Reading a nanobody interface, variant by variant

The target is a disease resistance R13L4/SHOC-2-like LRR domain-containing protein from Poaceae, possibly a single domain of it.

Target sequence: MPLDQLPESRHFPQGLRELRLFADAIQQDPMPILEKLPCLVVLWLQGYNGRTMVCSAQGFPRLQELRLSFLSVEEWRMEVEAMPRLSRLMIFDFFNMKKLPEGLLHLPSLKELELVRMYYLDSEDDITWKKLEGKGCKVGH

Starting nanobody, numbered sequentially along the chain: QVQLQESGGGLVQPGGSLRLSCAASGSISNVNAMGWYRQPPGKQREWVATILTSGGTFYADSVKGRFAISRDNAKNTVYLQMNDLKPEDTAVYYCNASLGRFESWGQGTQVTVSS

Modelled complex:
Amino acid sequence: MPLDQLPESRHFPQGLRELRLFADAIQQDPMPILEKLPCLVVLWLQGYNGRTMVCSAQGFPRLQELRLSFLSVEEWRMEVEAMPRLSRLMIFDFFNMKKLPEGLLHLPSLKELELVRMYYLDSEDDITWKKLEGKGCKVGH
Amino acid sequence: QVQLQESGGGLVQPGGSLRLSCAASGSISNVNAMGWYRQPPGKQREWVATILTSGGTFYADSVKGRFAISRDNAKNTVYLQMNDLKPEDTAVYYCNASLGRFESWGQGTQVTVSS
């Protein structure tokens, strides 16, 4: 059986700048743990089987690049002031998301959004997609 | 450069079982995941199940608990065990392999569930 949860944030190297976490059906939301890593700049997260994912205010304080792949997430909640420096977001193979989270519109540094194989999302007709383009975010498929 | 060959489709009564196979060959070292999709008559192709090379599995809600995806790494073959089949499962089933942005498709195998 794969592990049901990650270790607490303090058990990761606190100076860690880049993390590639290729999980194998994690059931617990990894973001509340990972977002506390104070120096993390690049995150690639794969293999989360829960339906909800939450990023807190002031979470991921230095994150600039986020890649998410093979996630069952249906609802991604982002508090205001989450990910203040995130500039590049890449989302591959989301199995259940039907529309982009409106929280993306509150990310102050977001410049690029790339979507590949969003199984139930019609990205060309998505309201959040259109609003991101209107704000000058480079949104690609 | 990845070639996929499906097999195992056929005609089955409701409540029955089938096992689909998808053998992968060619330049497979960079394949991240393999999976199954299906296209019901007159409908758009829809996702069914995915297995990562690391072993993690994901299922569409409509098949969860009834279908099981697995992989034989020695044979580079992915299986879809389909149990408790319903008429709604009637479709052409396609194997898919993904390599980041790119993907390869098999030719499909027909599954017909007829009462």

All structures and binding effects here come from computation, not measurement.

How does F58L+R101Y affect the binder's affinity for the target? Prediction: affinity decreases. In CDR2, F58 lies against target G47, N49, F70 and F95; the smaller leucine misses F95, as does binder T50 now. In CDR3, tyrosine gives up arginine's salt bridge to target E114 and backbone hydrogen bond to R117, instead packing on F92, E114 and V116 and hydrogen bonding to E114. Either replacement could be responsible. The starting design remains the current lead.

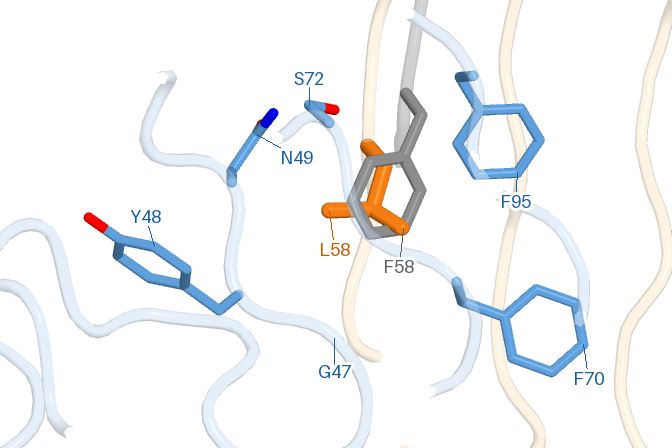
F58L near target G47, N49, F70 and F95, with the old side chain gray, the new one orange and target residues blue. Throughout, dashed lines are the polar contacts of just the one model drawn; only those that persist from model to model count as bonds in the text.

True or false: S54Q+S98G would boost affinity. Prediction: false, affinity goes down. Glutamine in CDR2 rests against target D24 without serine's hydrogen bond, although binder G55 gains a backbone bond there. Binder F58 loses target G47, and glycine at CDR3 position 98 gives up a faint touch on F70 and R117.

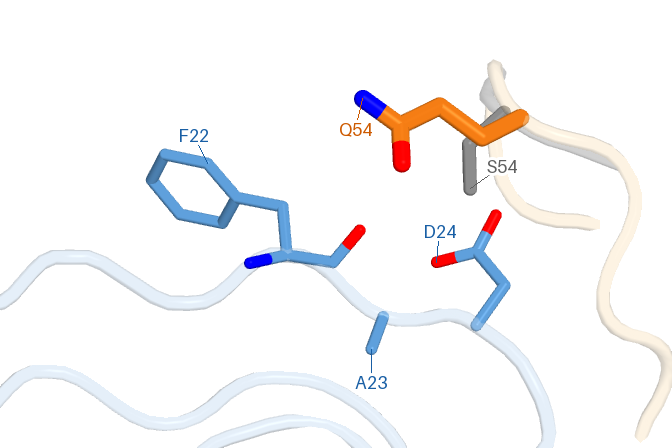
S54Q beside target F22, A23 and D24.

Assume G56A+F58L were introduced. Would binding drop? Prediction: yes, sharply. No reliable binding pose emerges. In the current lead, G56 in CDR2 makes a backbone hydrogen bond to target D24. Alanine may restrict that backbone while leucine shrinks the neighboring aromatic contact.

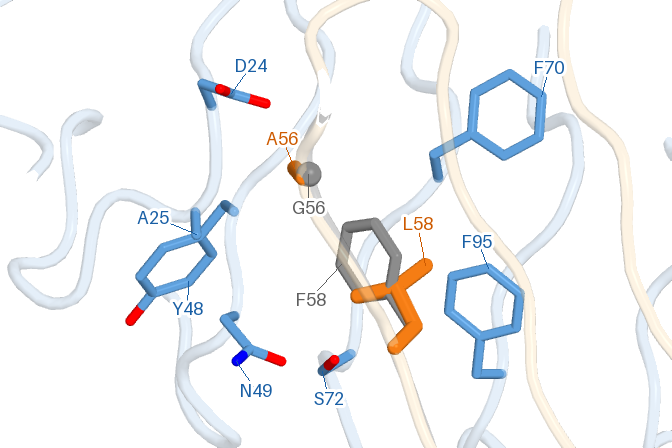
G56A+F58L laid onto the earlier design's pose, near target D24, N49, F70 and F95.

Would A33Q+G100P be a step backward? Prediction: yes, binding worsens greatly, and the complex cannot be placed with confidence. A33 in CDR1 sits against target F70, where a long polar side chain may not fit. G100 in CDR3 hydrogen bonds through its backbone to target R117, which the rigid proline could disrupt.

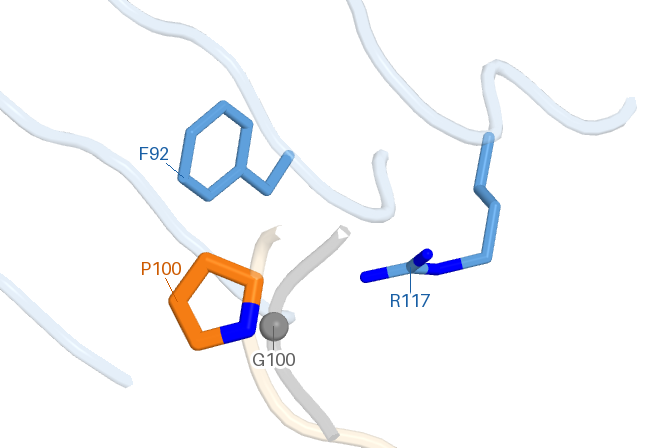
G100P near target F92 and R117.

Give a verdict on S54Y+R101L: tighter, looser or the same binding? Prediction: much looser. Tyrosine trades the hydrogen bond to target D24 for one to N49 and spreads over D24, A25, G47 and N49. Leucine touches target F92 but loses the bonds to E114 and R117. The added surface apparently does not make up for the lost polar pairings.

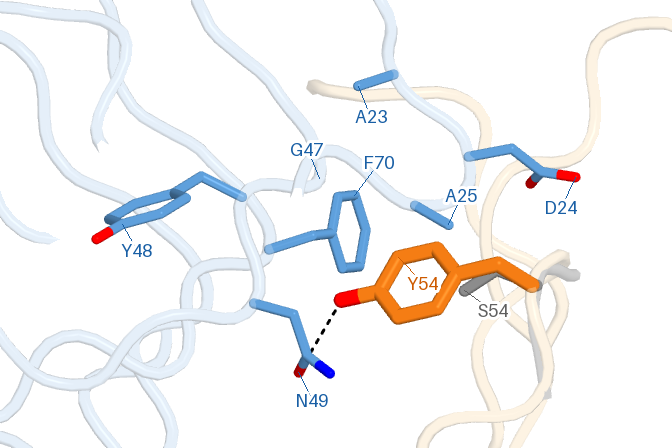
S54Y near target D24, A25, G47 and N49, with the old binder laid onto the new pose.

What does T50S+G55F do to affinity? Prediction: it decreases steeply. T50 in CDR2 touches target F70 and F95, whereas serine, a methyl group smaller, keeps only F95. Phenylalanine at 55 merely grazes target D24, as glycine did, so its bulk buys no contact.

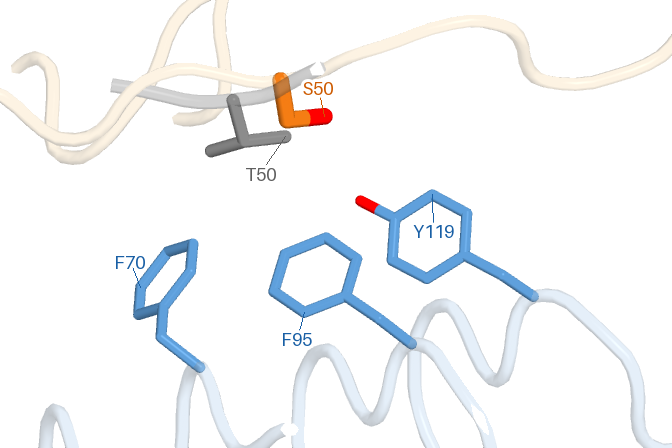
T50S near target F70, F95 and Y119.

True or false: G56E+F102V would strengthen binding. Prediction: false, it weakens greatly, leaving no dependable pose. Glutamate would bring a negative charge near target D24 and remove glycine's flexibility. F102 in CDR3 only brushes target R117, which makes position 56 the likelier culprit, though the pair cannot be separated.

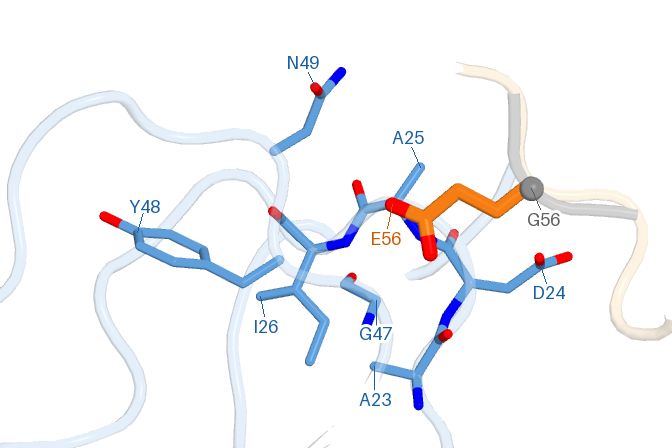
G56E laid onto the earlier design's pose, near target A23, D24 and A25.

Suppose the binder carried S54N+R101S. Would binding drop? Prediction: yes, by a wide margin. The pose becomes too uncertain to read contacts from. Serine is uncharged and probably too short to reach target E114, while asparagine changes the shape of the group facing D24.

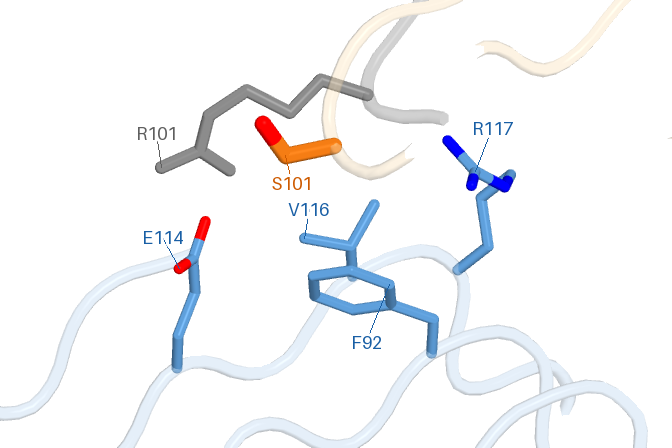
R101S near target F92, E114, V116 and R117.

Would L52W+R101K set the binder back? Prediction: yes, far back, with no trustworthy pose. L52 in CDR2 fits against target Q46 and F70, where tryptophan may be too large. Lysine preserves the charge facing target E114, but lacks arginine's broad hydrogen bonding group.

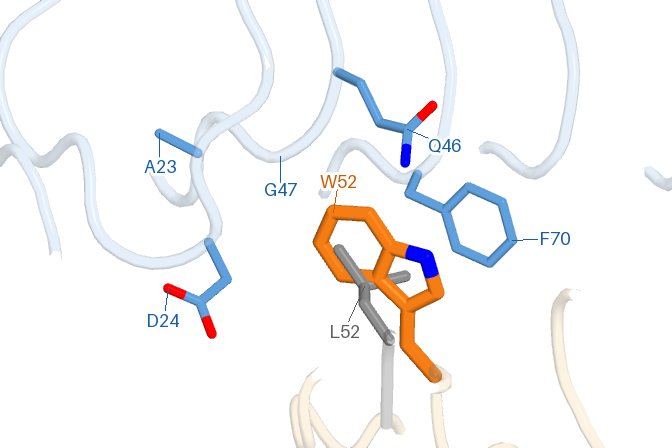
L52W near target Q46, G47 and F70.

Does S54A+G55N bind tighter, looser or the same? Prediction: about the same. Alanine gives up the hydrogen bond to target D24, and both new residues only skim that aspartate. The serine's bond therefore seems dispensable, at least alongside N55. The current lead stays.

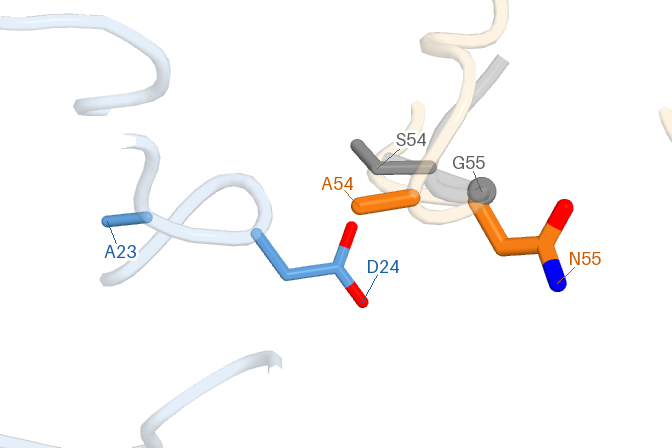
S54A+G55N beside target A23 and D24.

Evaluate the effect of T50G on affinity. Prediction: affinity falls dramatically, and no convincing pose remains. This lone replacement removes the side chain that meets target F70 and F95. Threonine probably fills space against those rings, and may also steady the binder's own strand.

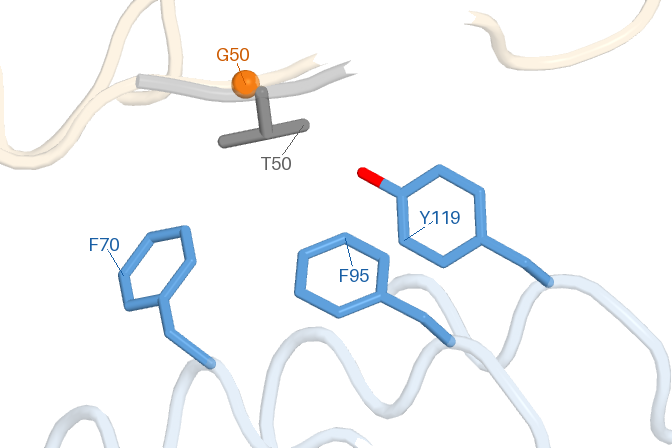
T50G near target F70, F95 and Y119.

True or false: S54T would raise affinity. Prediction: true, affinity goes up. The hydrogen bond moves from target D24 to the backbone of A23. Threonine keeps a hydroxyl and adds a methyl branch, which plausibly holds it in a better orientation against this target loop. The S54T variant becomes the current lead.

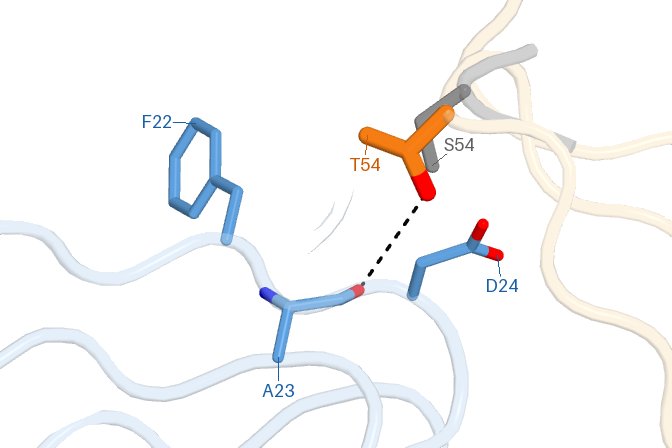
S54T beside target F22, A23 and D24.

Assume F58L+E103M were added to the current lead. Would binding drop? Prediction: yes, heavily. Leucine retains target N49, F70 and F95 but loses A25 and G47, while binder T54 picks up F22. Methionine in CDR3 packs against target R117 as glutamate did, without the complementary charge. All three variants containing F58L have fared worse, suggesting that the broad ring matters, though none isolates it.

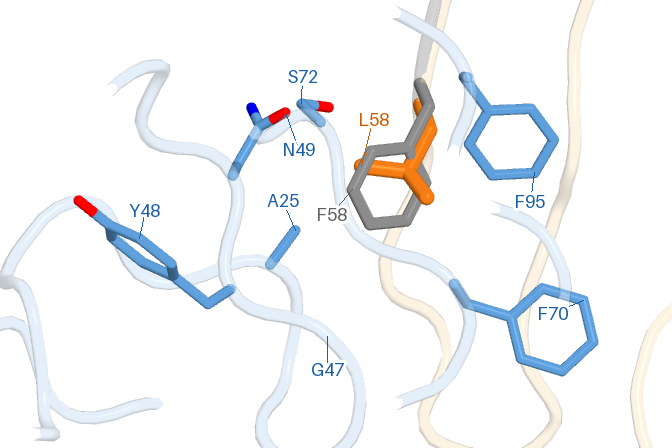
F58L near target A25, G47, N49, F70 and F95.

Would N32T+F102E be a step backward? Prediction: no, more like standing still. Threonine in CDR1 has less contact with target F70 than asparagine had. Glutamate at 102 hardly meets target R117 and forms no salt bridge, and binder E103 slips off that arginine. These contacts seem to count for little, and the current lead is unchanged.

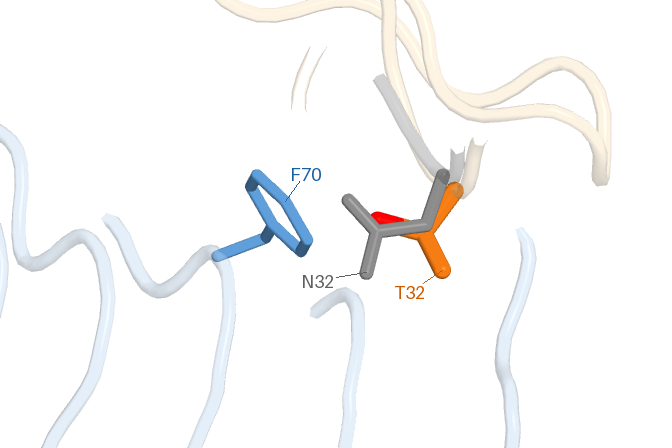
N32T beside target F70.

Give a verdict on T53S+R101Y: tighter, looser or the same? Prediction: tighter. CDR2 position 53 has no lasting target contact with either residue. R101 paired with target E114 but also sat near the positive R88. Tyrosine removes that repulsion, packs on F92, E114 and V116, and hydrogen bonds to E114. This may outweigh losing the salt bridge, the backbone bond to R117 and binder G56's bond to D24. It also hints that F58L caused the first variant's decline, although an indirect effect of T53S is possible. Both replacements join the current lead.

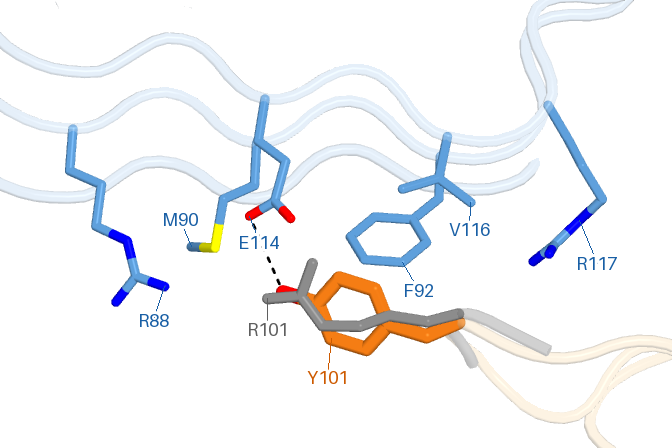
R101Y near target R88, F92, E114 and V116.

How does L52T change affinity? Prediction: it decreases markedly. Threonine still touches target F70, but binder T54 loses its hydrogen bond to A23, and binder F58 loses A25 and G47. Leucine thus appears to brace its CDR2 neighbors against the target, a job the shorter, more polar residue does poorly.

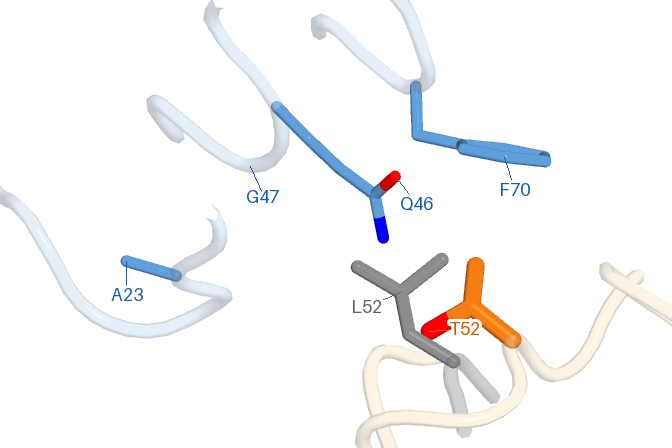
L52T near target A23, Q46, G47 and F70.

True or false: N32E+G100S would boost affinity. Prediction: true, it rises. Glutamate keeps the contact with target F70 and adds a salt bridge to R67. Serine preserves the backbone hydrogen bond to target R117. The new charge pair is the most visible explanation, but neither replacement is tested alone. Both are carried into the current lead.

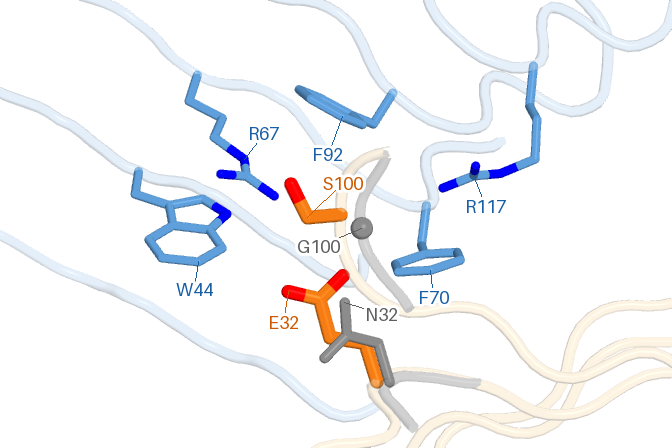
N32E+G100S near target R67, F70 and R117.

Suppose E32Y+E103Y were introduced. Would binding drop? Prediction: yes, severely, and the pose is no longer reliable. Tyrosine at 32 cannot form the salt bridge to target R67 and may crowd F70. E103 has only marginal contact with target R117, so suspicion falls mainly on position 32. The current lead stands.

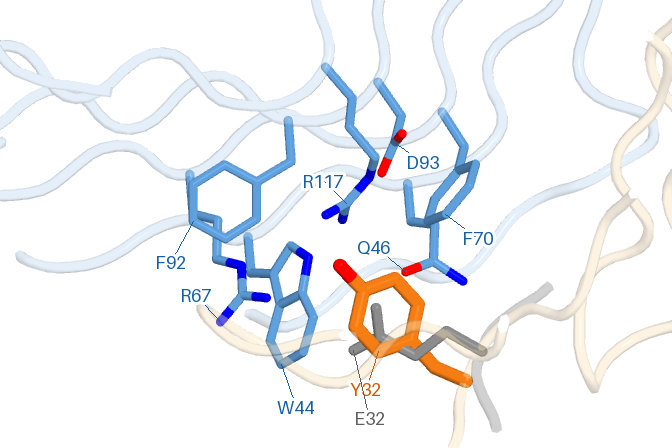
E32Y near target W44, R67 and F70.

The best design overall carries N32E+T53S+S54T+G100S+R101Y. It is predicted to bind far better than the start, with a confidently modelled interface.

Final sequence: QVQLQESGGGLVQPGGSLRLSCAASGSISNVEAMGWYRQPPGKQREWVATILSTGGTFYADSVKGRFAISRDNAKNTVYLQMNDLKPEDTAVYYCNASLSYFESWGQGTQVTVSS

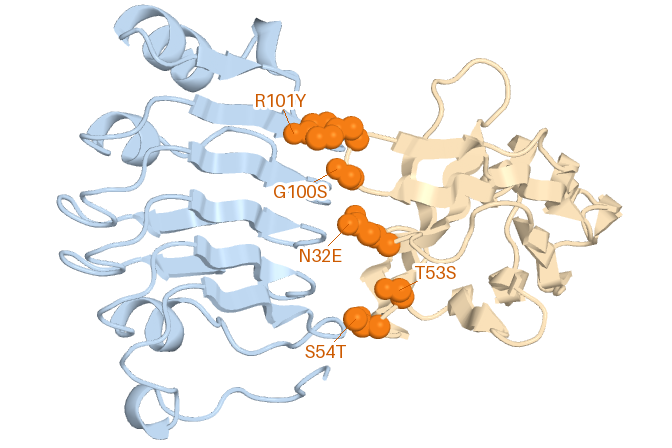
The final complex, with the target pale blue, the binder pale orange and side chains that differ from the start as orange spheres.

The predictions favor a binder that covers the target's aromatic patch of F70, F95 and Y119 with closely fitted side chains. That means a small A33 and a medium, hydrophobic L52 against F70, T50 against F95, and the ring of F58 spanning both and reaching the target's 47–49 loop. Binder framework residues Y37 and W47 cover Y119, and D61 pairs with target R51 despite the like charge of binder K64 nearby, but none of these was varied.

Around that core, the predictions favor a small, branched hydroxyl at binder 54 for the backbone of target A23, an acid at 32 for target R67, and a small residue at 100 whose backbone can bond to target R117. At 101 they favor tyrosine, which can lie on target F92 and V116 and bond to E114 without bringing positive charge near R88.

The clearest things to avoid are stripping the side chain from binder position 50 and replacing L52 with a short polar residue. On the weaker evidence of paired replacements, the predictions also disfavor leucine at 58, giving up glycine at 56, proline at 100 and bulky residues at 32, 33, 52 or 54.